Q: A tryptophan sits on a helix amid a patch of glutamates. What protein is this?

A: The target, an MmcQ/YjbR family DNA-binding protein from Alphaproteobacteria. Every structure and outcome here is a model's prediction, not an experimental finding.

Q: Here is the target sequence: MPSTPEEVRRLAGSLPEVTEGAHNGHPDFRILGRIFATLWVEEERLVLRLSHAQQVEWIEAEPNLFEAVDGAWGRRGWTSLTLWEADEDRLAAALLAAWREVAPAAYDQL

And the starting 68-residue minibinder: VARNLSPEERARFARKVRMFERIYRYARENGELERFLRYARFWVKRHRKYRGVDGFLYILRIFERLSR

Here is the predicted structure of the unmutated complex.
């Protein structure tokens, strides 16, 4: 069953210290002010901050689901997820991984 | 304009076309074509540099049929 933008908002909002903001009219999700994901509703695409190792591993394993964002942002770990290709469990795991990648820096800033 | 794709670019685009087709079939079979049209509109915009490639023409015909 494909994921939806509504499921993204629900699942991201369930993570600790997460707030929803906007980036050029697109929802984004922040842990203590630091963005770990952005949601491109009309494209049905979720962009996630991953470690470089996870980005390489996930794209190799699931190339229909994940793709590096073009340019410098992709080289920094930002990775596109196609919602039509993700079930709820995979979506939840991907959101948690992005949250975990950003969380240490977010908590250190307190 | 994507006239001379590298082998890697061609393989990657072919995968994207197959993914689009799979999603289209799922959406058609499950009564979700209205939602799929939104995705397809942006897919076509994102991939317009491939408009000289046969796979893109095929996708464009699907999109045009849905858009009326």
């Amino acid at each position: 069953m494909p994921s939806t933008p509504e499921e993204v908002r629900r699942l991201a909002g369930s993570l600790p210290e997460v707030t929803e903001g906007a980036h050029n009219g697109h929802p984004d999700f922040r842990i203590l002010g630091r963005i770990f994901a952005t949601l491109w509703v009309e494209e049905e695409r979720l962009v996630l901050r991953l470690s470089h190792a996870q980005q390489v591993e996930w794209i190799e394993a699931e190339p229909n689901l994940f793709e590096a964002v073009d340019g410098a942002w992709g080289r920094r770990g930002w990775t596109s997820l196609t919602l039509w290709e993700a079930d709820e469990d995979r979506l939840a795991a991907a959101l948690l991984a992005a949250w975990r990648e950003v969380a240490p820096a977010a908590y250190d800033q307190l | 304009v994507a006239r001379n794709l590298s082998p890697e670019e061609r393989a990657r685009f072919a995968r994207k076309v197959r993914m689009f087709e799979r999603i289209y079939r799922y959406a058609r079979e499950n009564g979700e074509l209205e939602r799929f049209l939104r995705y397809a509109r942006f897919w076509v915009k994102r991939h317009r540099k491939y408009r000289g490639v046969d796979g893109f023409l095929y996708i464009l015909r699907i999109f045009e049929r849905l858009s009326r």

Each variant is compared with the baseline, the best design so far. Binder F36, on helix 2, rests against that tryptophan, target W84. Does F36→M bind more tightly or more loosely?

A: Far more loosely, as predicted, with no reliable pose. Flexible methionine probably supports W84 less well than a flat ring.

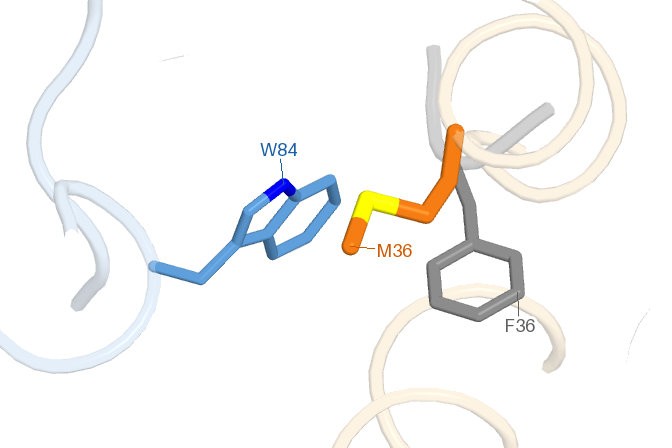
F36→M beside target W84, with the old side chain gray, the new one orange and target residues blue. Here and below, any dashes link polar atoms that lie close in one sampled model; some don't hold up in repeat predictions, and the text doesn't count them.

Q: Binder Y26, on helix 1, lies against target P2 and W84. How does Y26→E alter the interaction?

A: The predicted interaction is diminished and the pose uncertain. Glutamate likely suits those nonpolar rings poorly.

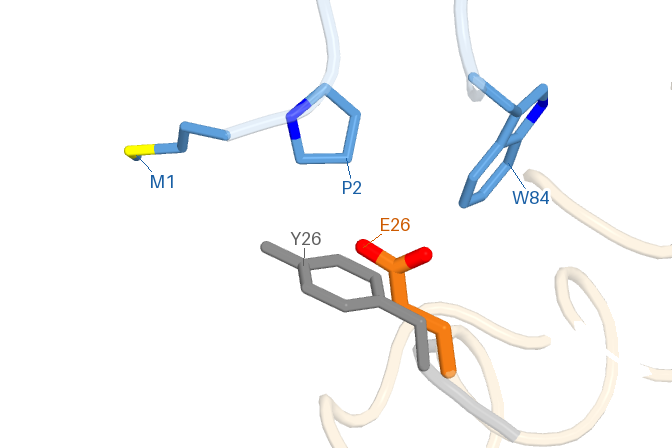
Y26→E near target M1, P2 and W84.

Q: Would I23→V + E32→K + R38→F + Y39→H improve the baseline? I23 contacts target W84 and Y39 contacts E44 and W84, while E32 grazes W84 and R38 grazes E42.

A: No, a large predicted setback, without a trustworthy pose. Smaller side chains around W84 may contribute, but no swap is isolated.

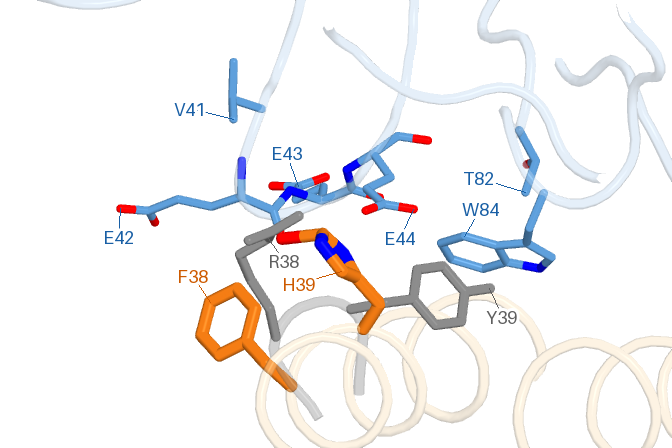
Y39→H and R38→F near target E42, E44 and W84.

Q: Besides Y39, helix 2 carries F42, against target E42 and E43. How does Y39→R + F42→L bind?

A: Much more weakly in the model, which finds no settled placement. Either lost ring could be responsible.

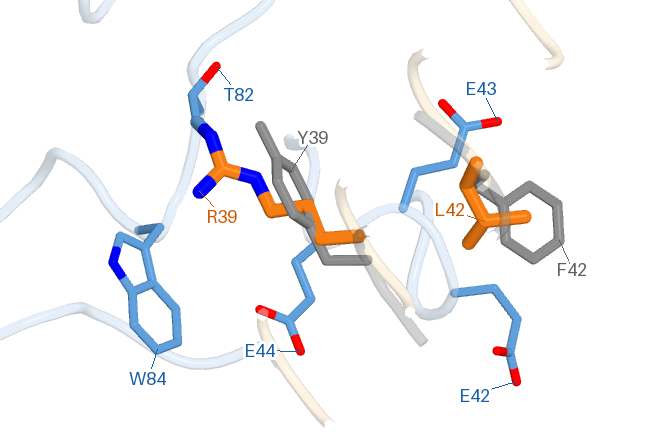
Y39→R and F42→L near target E42, E43, E44 and W84.

Q: Binder R46 forms a salt bridge with target E43 and presses against the like-charged R45. I only want better binding. Does F42→E + R46→Y qualify?

A: It doesn't; predicted binding drops sharply, leaving no dependable pose. Adding an acid and removing a base plausibly both work against the target's glutamates.

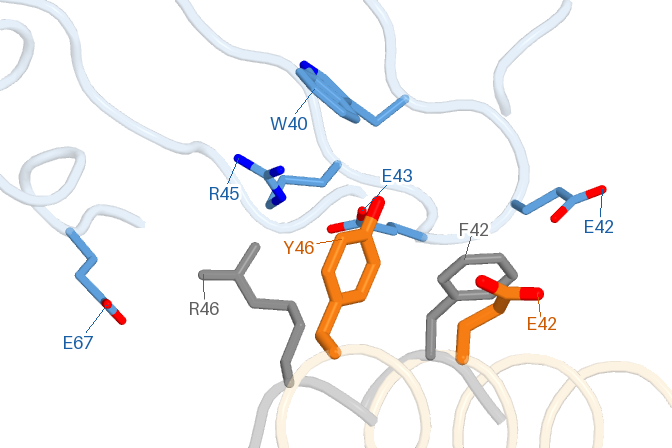
F42→E and R46→Y near target E42, E43 and R45.

Q: On helix 1, R22 pairs with target E85 and A27 touches W84. Is R22→N + A27→V tighter or looser?

A: Far looser by prediction, and its position is unresolved. Asparagine lacks the charge, and valine may crowd W84.

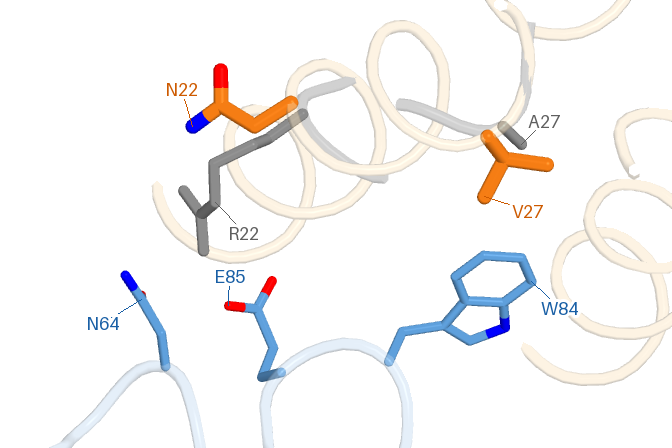
R22→N and A27→V near target W84 and E85.

Q: What does R46→Y alone, beside target E43 and R45, do to the interaction?

A: It diminishes the computed interaction, again without a clear pose. Pairing with E43 apparently outweighs any repulsion from R45. The earlier double swap fares worse, suggesting F42→E adds its own cost.

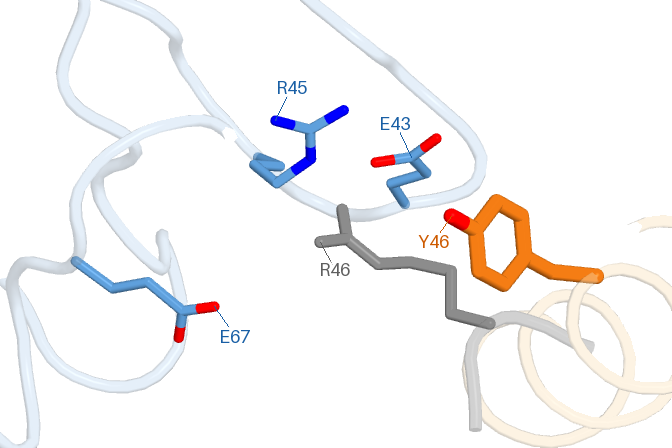
R46→Y near target E43, R45 and E67.

Q: Would Y39→L alone, replacing the ring against target E44 and W84, be an improvement?

A: No, a major predicted setback, with no convincing pose. Being nonpolar seems insufficient here; a broad ring probably matters.

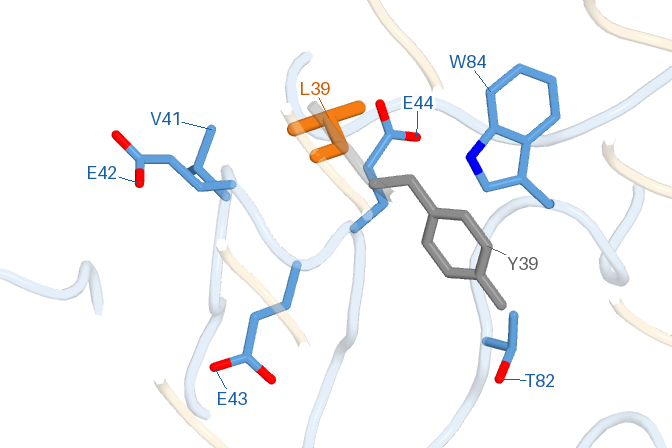
Y39→L near target E44, T82 and W84.

Q: Binder M19, on helix 1, leans on target N64 and E85. How does M19→S bind?

A: It is predicted to bind much more tightly and becomes the baseline. Serine hydrogen-bonds to E85, and its small size may let the helices reseat. Binder Y39 reaches T82, and R46 and H47 engage E67. Meanwhile K16 leaves E67, and R35 loses its bond to the S3 backbone and its packing against E44.

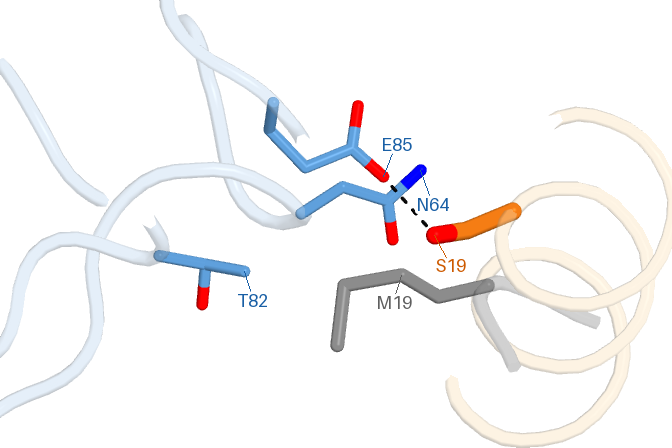
M19→S near target N64, T82 and E85.

Q: Does R15→I + S19→L + Y26→W + R35→M qualify as a gain? R15 touches target P63, S19 bonds to E85, Y26 covers P2 and W84, and R35 pairs with E44 alongside W84.

A: It doesn't; predicted binding falls steeply and the pose is doubtful. Losing polar partners for E85 and E44 may contribute.

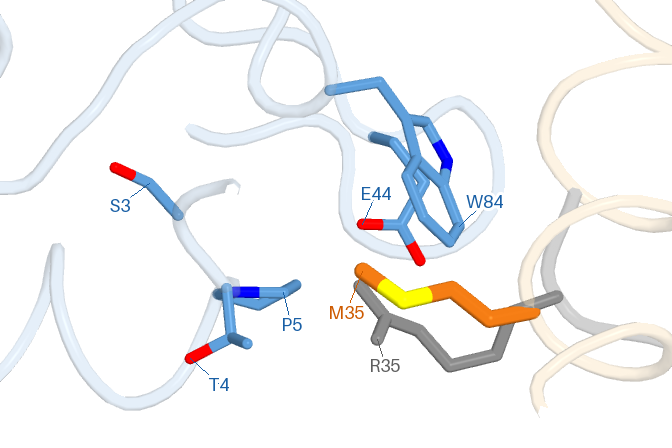
R35→M near target S3, E44 and W84.

Q: Is K16→A + R22→H + E32→L + F42→A tighter or looser? K16 brushes target N64, R22 pairs with E85, E32 now rests on W84, and F42 spans E42 and E43.

A: Looser, the model predicts. A16 has no lasting contact, H22 hardly reaches E85, L32 still meets W84, and A42 keeps only E43. Binder R35 regains its lost contacts, but R38 leaves E42. The missing salt bridge and ring are plausible causes.

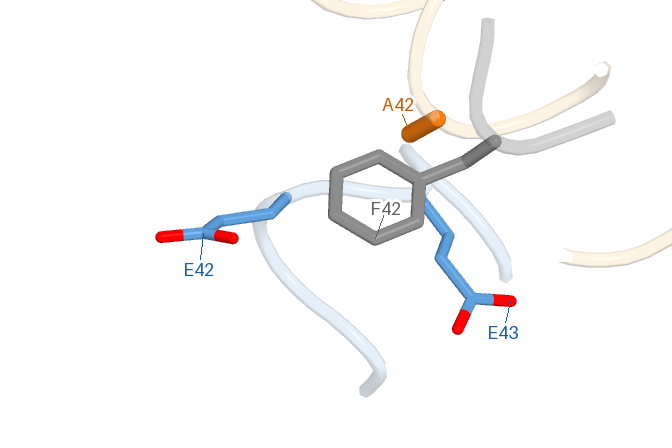
F42→A near target E42 and E43.

Q: Binder I23 sits against target W84, while Y50, in a loop, has no stable contact. How does I23→N + Y50→R alter the interaction?

A: The predicted interaction is enhanced, making this the baseline. N23 stays against W84 and hydrogen-bonds to its backbone, while R50 forms a salt bridge with E67. Either could explain the gain. Binder Y26 also reaches M1 and R35 recovers its S3 bond, though K49 loses its pairing with target D70.

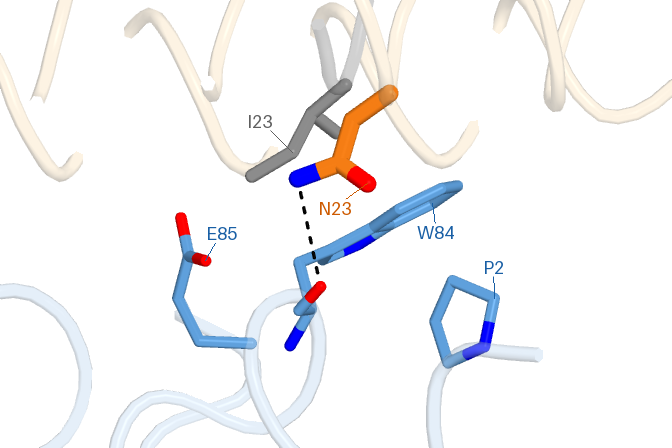
I23→N near target P2, W84 and E85.

Q: Binder K16 now pairs with target E85, and F36 still meets W84. Would K16→Y + F36→V be an improvement?

A: No, a large predicted setback. Y16 rests on N64 without the salt bridge, and V36 still touches W84, probably covering less. Binder N23 moves its hydrogen bond to E85, and R15 loses a backbone hydrogen bond with N64.

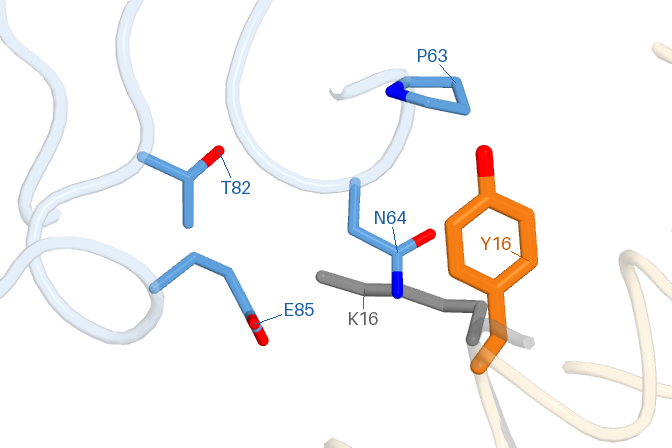
K16→Y near target N64 and E85.

Q: How does R15→Y + R22→H + A27→M + F36→Q bind? R15 has that bond with target N64, R22 pairs with E85, and A27 and F36 flank W84.

A: Far more weakly by prediction, with no credible pose. The swaps cannot be separated, though losing F36 or R22 fits earlier results.

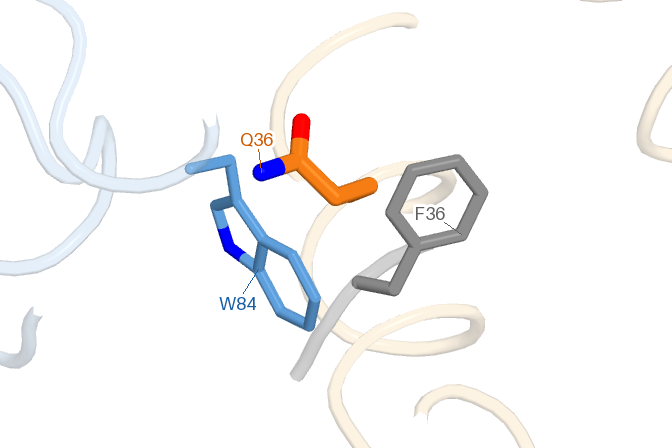
F36→Q beside target W84.

Q: Does F13→V + E21→R + Y39→F + F56→L qualify? Of these, only Y39 consistently touches the target, at E44, T82 and W84.

A: It qualifies; predicted binding goes up, and it becomes the baseline. F39 keeps T82 and W84 but leaves E44, and binder H47 settles against E67. The hydroxyl seems dispensable. The other new residues stay off the target, so the contacts don't clearly explain the gain.

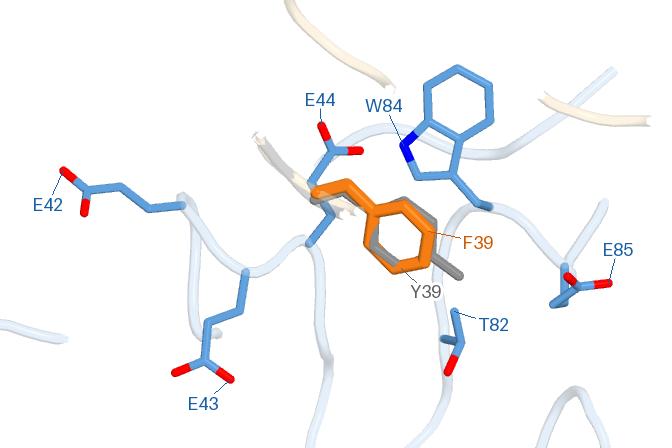
Y39→F near target E44, T82 and W84.

Q: In this baseline, N23 touches target W84 and hydrogen-bonds to E85. Is N23→V tighter or looser?

A: Looser in the model. Valine still meets W84 but cannot bond to E85. Binder F39 reaches E44, while R15 loses its N64 bond and K16 its E85 salt bridge. A polar group here likely helps position helix 1.

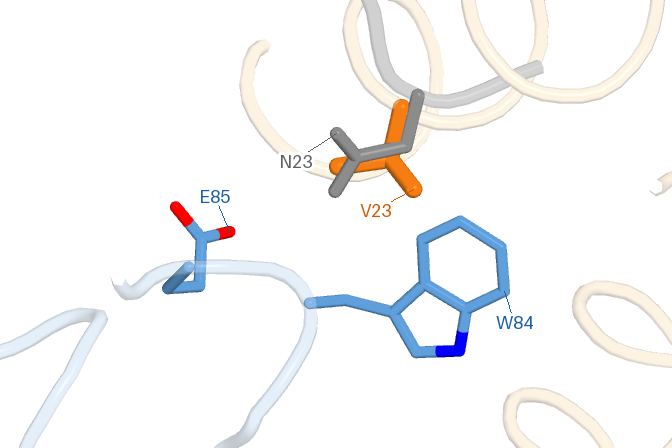
N23→V near target W84 and E85.

Q: What does S19→A + A27→N + F39→Y + F42→Q do to the interaction? S19 bonds to target E85, A27 touches W84, F39 covers T82 and W84, and F42 spans E42 and E43.

A: It greatly diminishes the predicted interaction, and no firm pose emerges. Tyrosine is tolerated at 39 in earlier baselines, so the other swaps are likelier causes.

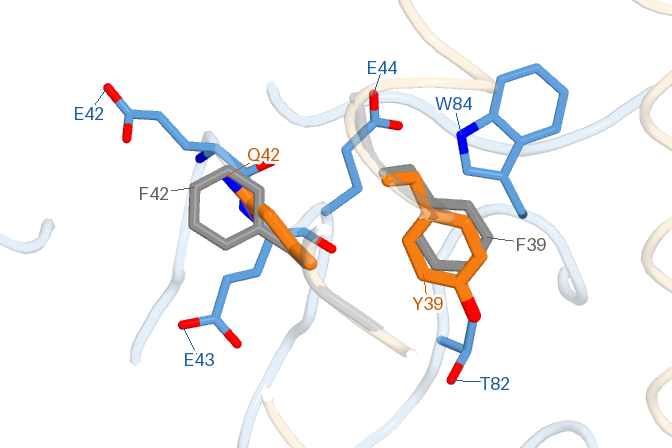
F39→Y and F42→Q near target E42, E43, T82 and W84.

Q: Which design is best overall?

A: The one carrying F13→V + M19→S + E21→R + I23→N + Y39→F + Y50→R + F56→L. It is predicted to bind far better than the start, with a confidently modelled interface.

Its sequence is: VARNLSPEERARVARKVRSFRRNYRYARENGELERFLRFARFWVKRHRKRRGVDGLLYILRIFERLSR

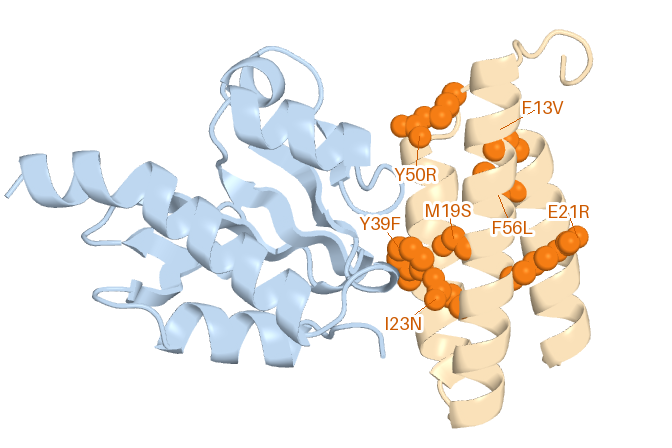
The final complex, with the target pale blue, the binder pale orange and changed side chains as orange spheres.

Q: What does this target want from a binder?

A: The predictions favor enclosing target W84 with aromatic rings at binder positions 26, 36 and 39, beside a small A27. Around that core they favor partners for the glutamates: K16, R22 and the small polar S19 and N23 for E85, R35 for E44, and R46 for E43. Binder R46, H47 and R50 meet E67, while F42 covers E42 and E43.

They disfavor losing the rings around W84, placing acids at 26 or 42, removing the positive charge at 46, and putting methionine at 19 or valine at 23. Support is firmest at 19, 23, 26, 36, 39 and 46, where single swaps isolate the effect.